The target is a DUF3006 domain-containing protein from Clostridium.

Target sequence: MKEMFYIVDRIEGNNAILEDKEGNIINVEITNIRGNLKEGSVLYKKDSLYFIDEEATRIRSEEINNLLKGLWED

Starting minibinder sequence: SERLRQKIIRIHQAFLEFKRKGLLRAEVIKTLIEILEAGEDRVYASGDPELIKLFEDVLAELKQEYNERDERSRKALGGKNNNQ

In silico complex, binder last:
């Protein structure tokens, strides 16, 4: 299985809007997601559930922060 | 200081870098737009037509990309996929 992961684009009420690496959009109820869910979380699908990959989420957040370093300043 | 000009340039460069790496996603674009828009009042208050044009051009490019993704996201939300 290639990198079949999803990124949480946003959370709306009881739903998380996910995007895969090809840009496909999926709407998933939060009750089907396991882990510390937030915008930018990296998920993988196993059976009918989605799981937070905490390490991948951290690595992705660091990459984004590095590219955005200095942009947070006034 | 030309910090506003350099910030706008760095935002655009970050956008292009994500695009070049194939890492461009709606959340990244949203973040860049929010950072850019936080400076909007200062850009217009500057009265500098070159700075204003740069700001507007970069913002338009980012918003176009974001709107395409946001429309797909809204369609998916309206369709609800409870067990996917």
């Amino acid at each position: 299985m290639k990198e079949m992961f999803y990124i949480v684009d946003r959370i709306e009420g009881n739903n998380a809007i996910l995007e895969d690496k090809e840009g496909n959009i999926i709407n998933v109820e939060i009750t089907n997601i396991r882990g510390n869910l937030k915008e930018g979380s990296v998920l993988y699908k196993k059976d009918s559930l989605y799981f937070i990959d905490e390490e991948a989420t951290r690595i992705r957040s660091e990459e984004i922060n590095n590219l955005l370093k200095g942009l947070w300043e006034d | 200081s030309e910090r506003l000009r350099q910030k706008i340039i760095r935002i655009h460069q970050a956008f292009l870098e994500f695009k070049r790496k194939g890492l461009l996603r709606a959340e990244v674009i949203k973040t860049l737009i929010e950072i850019l828009e936080a400076g909007e009042d200062r850009v217009y208050a500057s009265g500098d037509p070159e700075l204003i044009k740069l700001f507007e051009d970069v913002l338009a490019e980012l918003k176009q990309e974001y709107n395409e993704r946001d429309e797909r996201s809204r369609k998916a939300l309206g369709g609800k996929n409870n067990n996917q």

Nothing here is measured: every structure and every effect on binding is a computed prediction.

## Trial 1: L23 and R42

Say we engineer L23->R and R42->K into the starting binder, our first reference. Gain, loss, or no real change in predicted binding? Loss.

The binder's loop residue L23 grazes target R60 and E63, and its R42, in helix 2, forms a salt bridge with target D74. The edited binder cannot be placed reliably on the target, so there are no new contacts to explain the result. We keep the starting design.

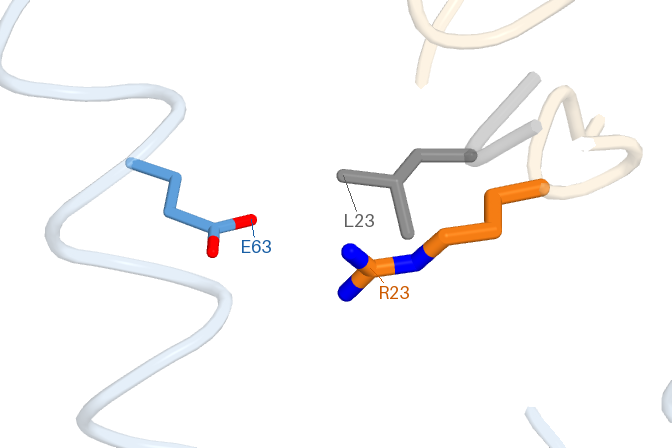
L23->R beside target E63, with the old side chain in gray, the new one in orange and the target in blue. Here and below, any dashes link polar atoms that lie close in one sampled model; the description keeps to bonds found in a majority of the models.

## Trial 2: A14 and S73

What are A14->R and S73->A likely to do to binding? Enhance it, by prediction.

In helix 1, A14 hardly reaches target L67 and L71. Arginine lays its long stem against both and hydrogen-bonds to the L67 backbone. In helix 3, alanine trades serine's hydrogen bond to target R10 for packing against it, while binder A76 gains a backbone hydrogen bond to target N27. Either edit could be responsible, and both enter the reference.

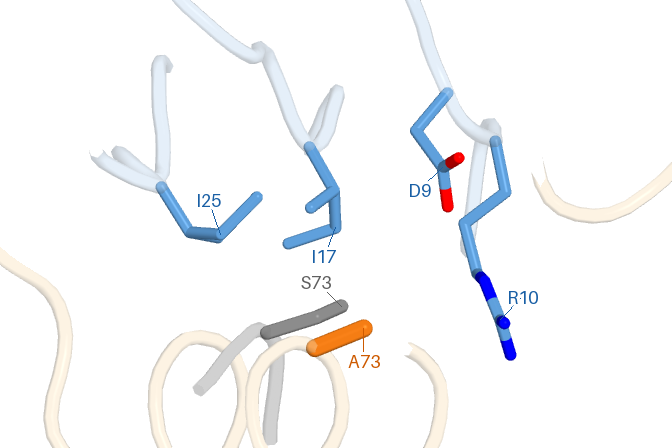
S73->A among target D9, R10, I17 and I25.

## Trial 3: K7, R25 and L36

Is this binder improved by K7->E, R25->Q and L36->A? It appears so; predicted binding strengthens.

The binder's R25 touches target G40 but holds a positive charge near target R60. Neutral glutamine instead hydrogen-bonds to target R60 and E19 and rests on I7 and D9, plausibly turning repulsion into attraction. Binder position 7 exchanges a salt bridge with target D74 for a hydrogen bond to the backbone of target W72, and the backbone of binder A36 also bonds to W72. All three edits carry forward.

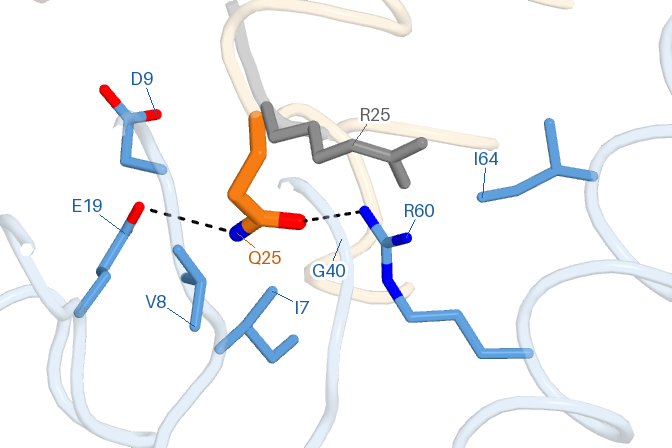
R25->Q with target I7, D9, E19, G40 and R60.

## Trial 4: F18 and A73

Say we build in F18->V and A73->K. Does predicted binding rise, fall or hold? It falls.

The binder's F18 spans target I64, L67 and L68, whereas valine reaches only L67. Lysine at 73 adds a salt bridge with target D9 and packing on I17 and I25, but binder A76 and L77 lose their contacts with target N27 and E12, respectively. A long side chain may be displacing its neighbours, though we cannot separate the two edits. Neither is kept.

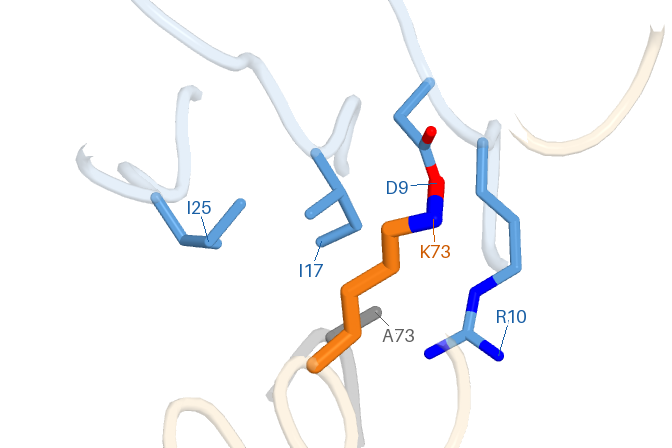
A73->K among target D9, R10, I17 and I25.

## Trial 5: R14 and F18

What are R14->A and F18->L likely to do to binding? Likely nothing; the prediction is about the same.

Alanine touches target L71 but gives up arginine's hold on L67. Leucine keeps target I64 and L67 and loses L68. Meanwhile the binder's loop backbone gains hydrogen bonds to target R60, which may compensate. Neither R14 nor F18 seems indispensable, but the reference stays as it is.

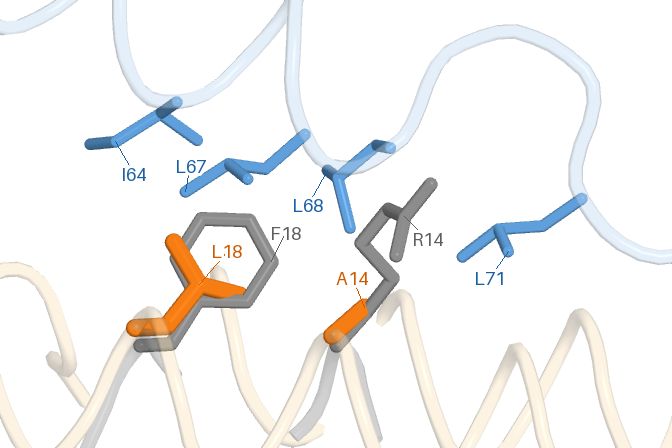
F18->L and R14->A against target I64, L67, L68 and L71.

## Trial 6: R14, A38 and R69

Is the binder improved by R14->K, A38->E and R69->K? It appears not; predicted binding worsens sharply.

Lysine at 69 preserves the salt bridge with target E19, and position 38 only brushes target W72 either way. Lysine at 14 still touches target L67 but loses the hydrogen bond and the contact with L71. Since alanine was tolerated there in trial 5, the cost may lie partly in packing lost elsewhere, on target I64, L67 and W72. We discard all three.

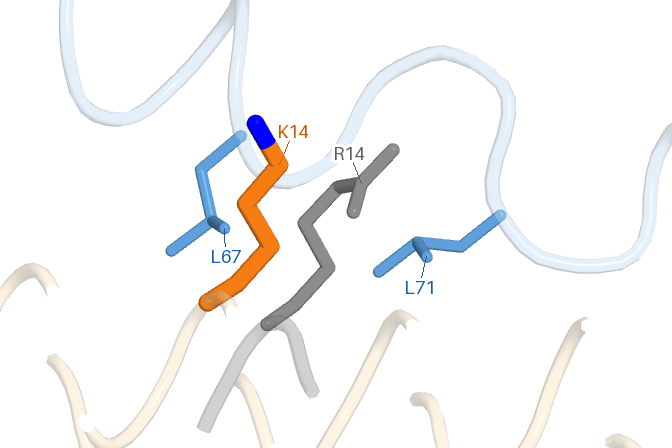
R14->K beside target L67 and L71.

## Trial 7: R3 and E17

Suppose we introduce R3->K and E17->P. Gain, loss, or no real change? A large predicted loss.

Binder R3 has only a marginal contact to lose, with target E73. Binder E17 rests on target L67, and proline does not. Proline also lacks the backbone NH that a helix needs, so it may distort helix 1. In keeping with that, binder F18 leaves target I64 and binder K21 loses its salt bridge with target E63. The reference stands.

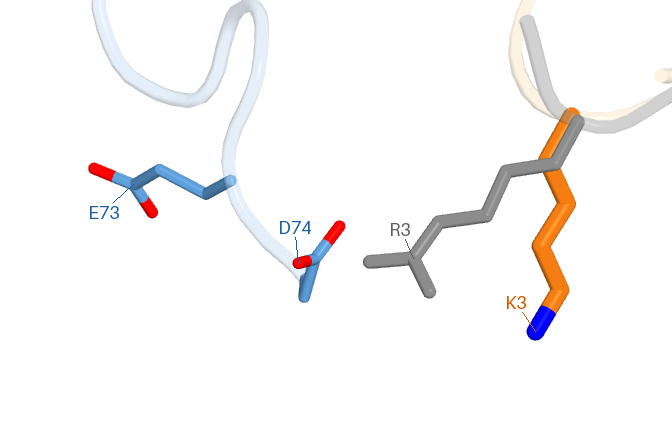
R3->K near target E73 and D74.

## Trial 8: G22 and A76

What should we expect G22->L and A76->L to do to binding? Diminish it, the prediction says.

Glycine at 22 scarcely meets target I7; leucine touches target K21 and bonds through its backbone to target R60. Leucine at 76 spreads over target I17, I25, I26 and N27, but alanine's backbone hydrogen bond to N27 disappears, as does the bond from binder Q25 to target E19. Perhaps the added packing cannot repay those polar contacts. Both edits are dropped.

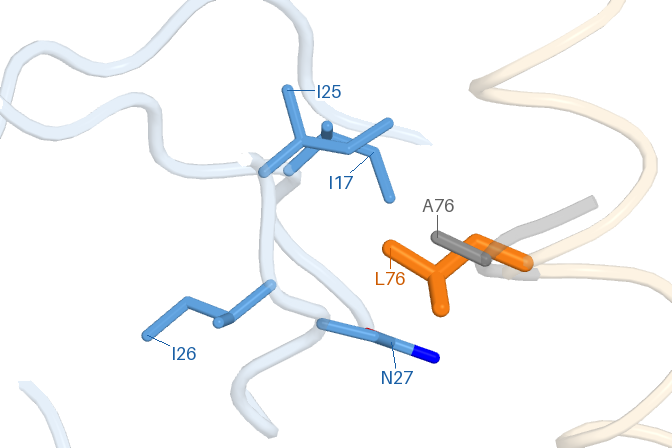
A76->L with target I17, I25, I26 and N27.

## Trial 9: Q25 and T31

Do Q25->L and T31->N improve the binder? It appears not; computed binding weakens.

Position 31 skims target L68 before and after. Leucine at 25 still touches target I7, but it loses D9 and cannot make glutamine's hydrogen bonds to target E19 and R60. This charged patch probably prefers a polar partner, and the reference is unchanged.

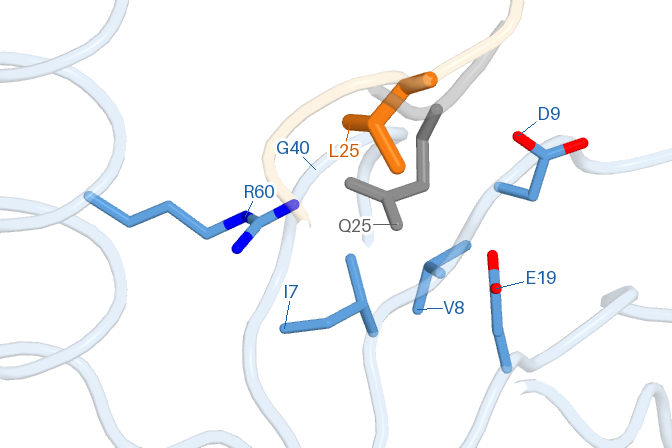
Q25->L with target I7, D9, E19 and R60.

## Trial 10: F18, A26 and R69

Say we engineer in F18->N, A26->V and R69->P. Gain, loss, or no real change in predicted binding? A heavy loss.

No dependable bound arrangement emerges, so we can only reason from the old contacts. Asparagine puts a polar group where phenylalanine covers target I64, L67 and L68. Proline removes the side chain that pairs with target E19 and may kink helix 3. Binder A26 meets target D9 through its backbone, leaving valine's effect unclear. We keep none of these.

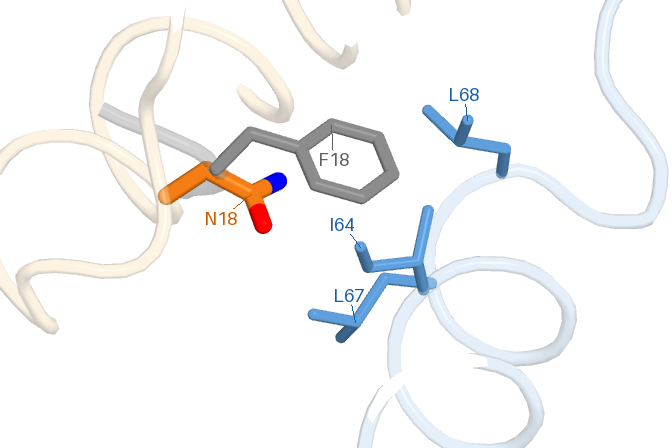
F18->N against target I64, L67 and L68.

## Trial 11: L23 and A26

What are L23->F and A26->R likely to do to modelled binding? Likely enhance it.

Phenylalanine lies on target R60, E63 and I64, just as leucine does. Arginine at 26 retains the backbone hydrogen bond to target D9, leans on target R10, and adds salt bridges with target E12 and E39. Those acids plausibly outweigh the like charge of R10, although the larger ring at 23 may help too. Both edits join the reference.

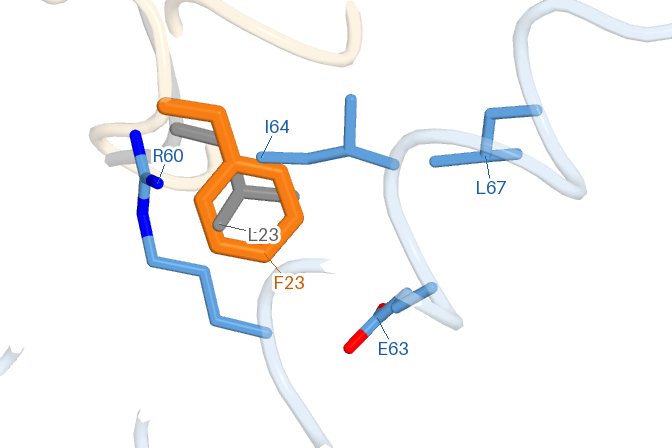
L23->F with target R60, E63, I64 and L67.

## Trial 12: R10 and E27

Is the binder improved by R10->L and E27->K? Apparently not; predicted binding is far weaker.

The binder's own R10 hydrogen-bonds to the backbone of target G70, while leucine settles on target L71 instead. Lysine at 27 removes a like-charge pairing with target E39 but finds no lasting partner. Binder E17, F18 and F23 also lose contacts along the target helix, and F23 picks up others, suggesting that the binder shifts. Neither edit stays.

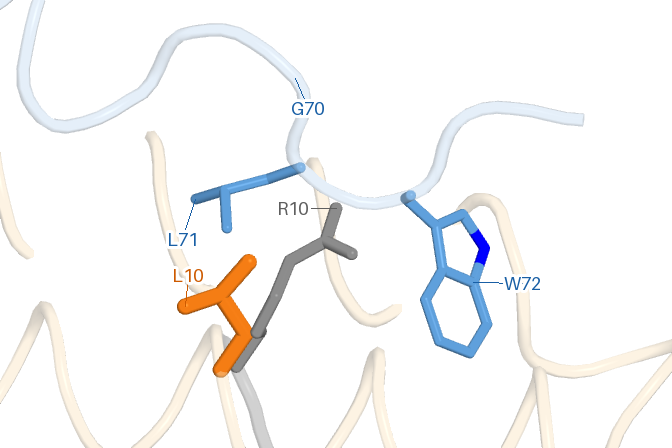
R10->L near target G70, L71 and W72.

## Trial 13: I11 and A36

Suppose we make I11->P and A36->G. Does expected binding rise, fall or hold? It falls steeply.

Isoleucine at 11 sits against target L71 and W72; proline merely grazes L71. Glycine at 36 loses the backbone hydrogen bond to target W72. Both replacements tend to destabilize helices, so they may loosen the framework around these hydrophobic target residues. We retain the reference.

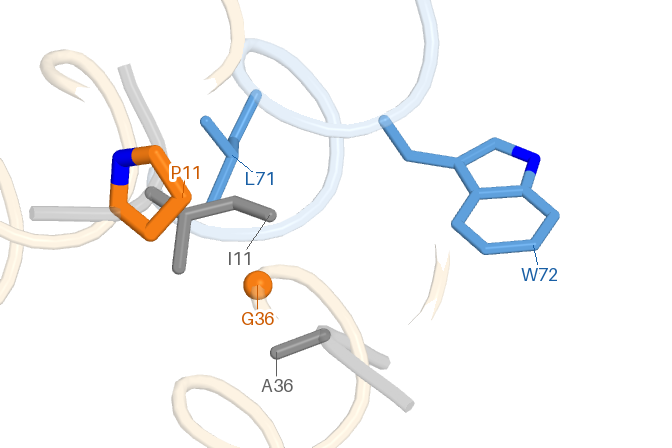
I11->P and A36->G beside target L71 and W72.

## Trial 14: F23, Q25 and R26

What are F23->L, Q25->Y and R26->L likely to do? Greatly diminish predicted binding.

Leucine at 23 keeps the same partners. Tyrosine at 25 touches target D9, E39, G40 and I64 but forfeits the hydrogen bonds to E19 and R60. Leucine at 26 holds the backbone bond to target D9 but cannot form salt bridges with target E12 and E39. Losing this polar network is a reasonable explanation, and we set the edits aside.

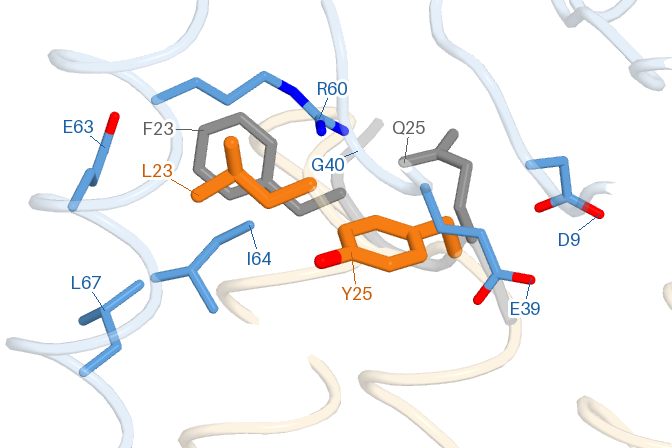
Q25->Y and F23->L with target D9, E39, G40, R60, E63 and I64.

## Trial 15: R14 and E17

Is this binder improved by R14->M and E17->F? It appears not; modelled binding is much worse.

Methionine covers target L67, L68 and L71 but lacks arginine's hydrogen bond to the L67 backbone. Phenylalanine touches target L67, as glutamate does. The contacts do not explain so large a drop, since trial 5 loses the same bond with little effect. The reference holds.

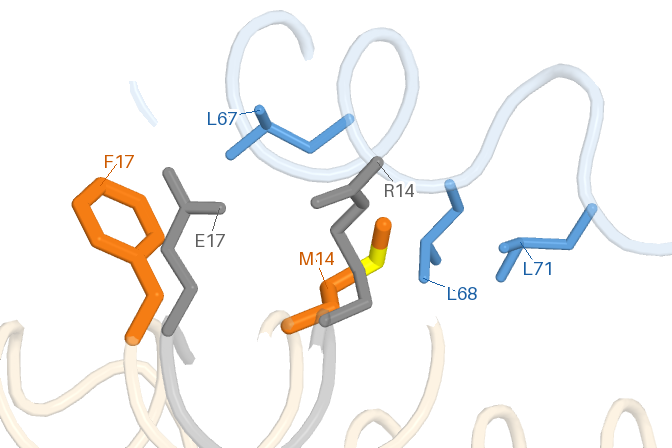
R14->M and E17->F against target L67, L68 and L71.

## Trial 16: V28 and I35

Say we put V28->M and I35->Y into the binder. Gain, loss, or no real change? A large loss in computed binding.

Methionine, like valine, touches target I64. Tyrosine keeps target L71 and adds packing and a hydrogen bond at target L68, but gives up isoleucine's packing on W72. Binder E17 and F18 also lose contacts with the target helix, so the extra bulk may be wedging helix 1 away. Both edits are left behind.

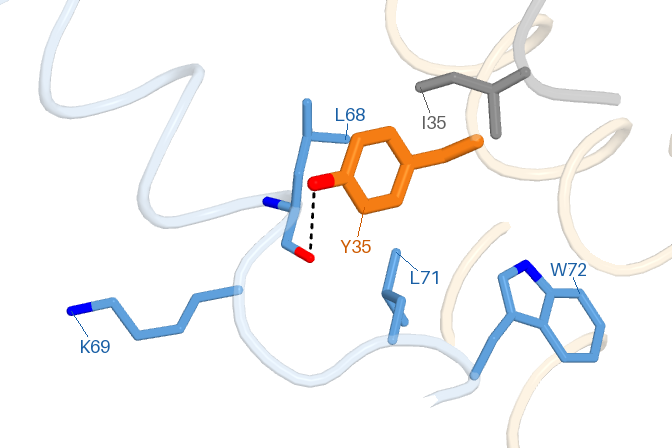
I35->Y with target L68, K69, L71 and W72.

## Trial 17: F18 and I29

What are F18->L and I29->L likely to do to binding? The prediction is that they enhance it.

Leucine at 18 keeps only L67 of phenylalanine's target partners, I64, L67 and L68. Position 29 has no stable target contact in either form, and binder I35 takes over from binder L32 against target L68. These contacts do not account for the gain; repacking within the binder is one possibility. Both edits enter the reference.

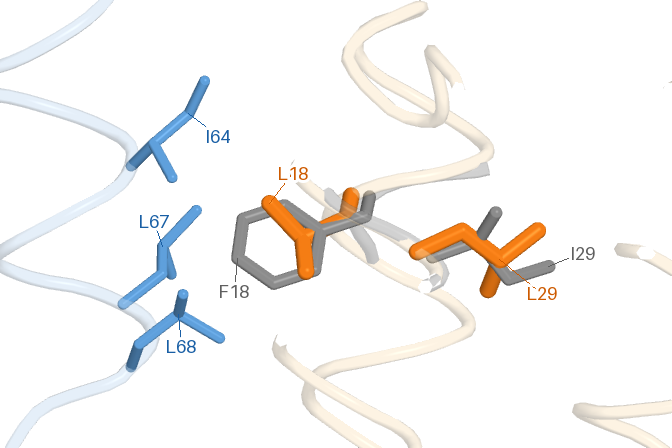
F18->L and I29->L with target I64, L67 and L68.

## What the target wants

The best design comes from trial 17 and is predicted to bind far better than the start. It carries K7->E, A14->R, F18->L, L23->F, R25->Q, A26->R, I29->L, L36->A and S73->A.

Final sequence: SERLRQEIIRIHQRFLELKRKGFLQREVLKTLIEIAEAGEDRVYASGDPELIKLFEDVLAELKQEYNERDERARKALGGKNNNQ

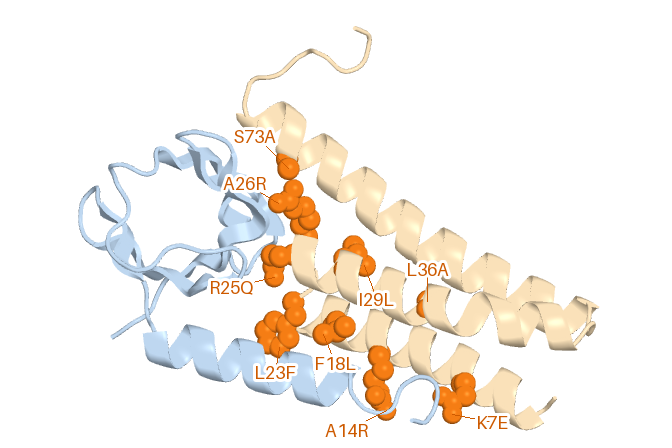
The final complex, with the target pale blue, the binder pale orange, and side chains that differ from the start as orange spheres.

So what do the predictions favor? Against the target's hydrophobic I64, L67, L68, L71 and W72, they favor moderately sized nonpolar side chains at binder positions 11, 18, 28 and 35, with phenylalanine at 23. Alongside these, binder E7 and R14 combine packing with hydrogen bonds to the target backbone.

On the target's charged surface, they favor matched polar partners: a neutral amide at binder 25 for target E19 and R60, and arginine at binder 26 for target E12 and E39. In helix 3, binder R69 and D70 pair with target E19 and R10, positions 73 and 76 stay small, and L77 covers target E12 and I17.

They disfavor proline within the helices, added bulk at binder 28 and 35, and hydrophobic replacements for the polar residues at 25 and 26, even when new contacts appear. Because every trial combines edits, each of these preferences is an inference about a residue in the company of others.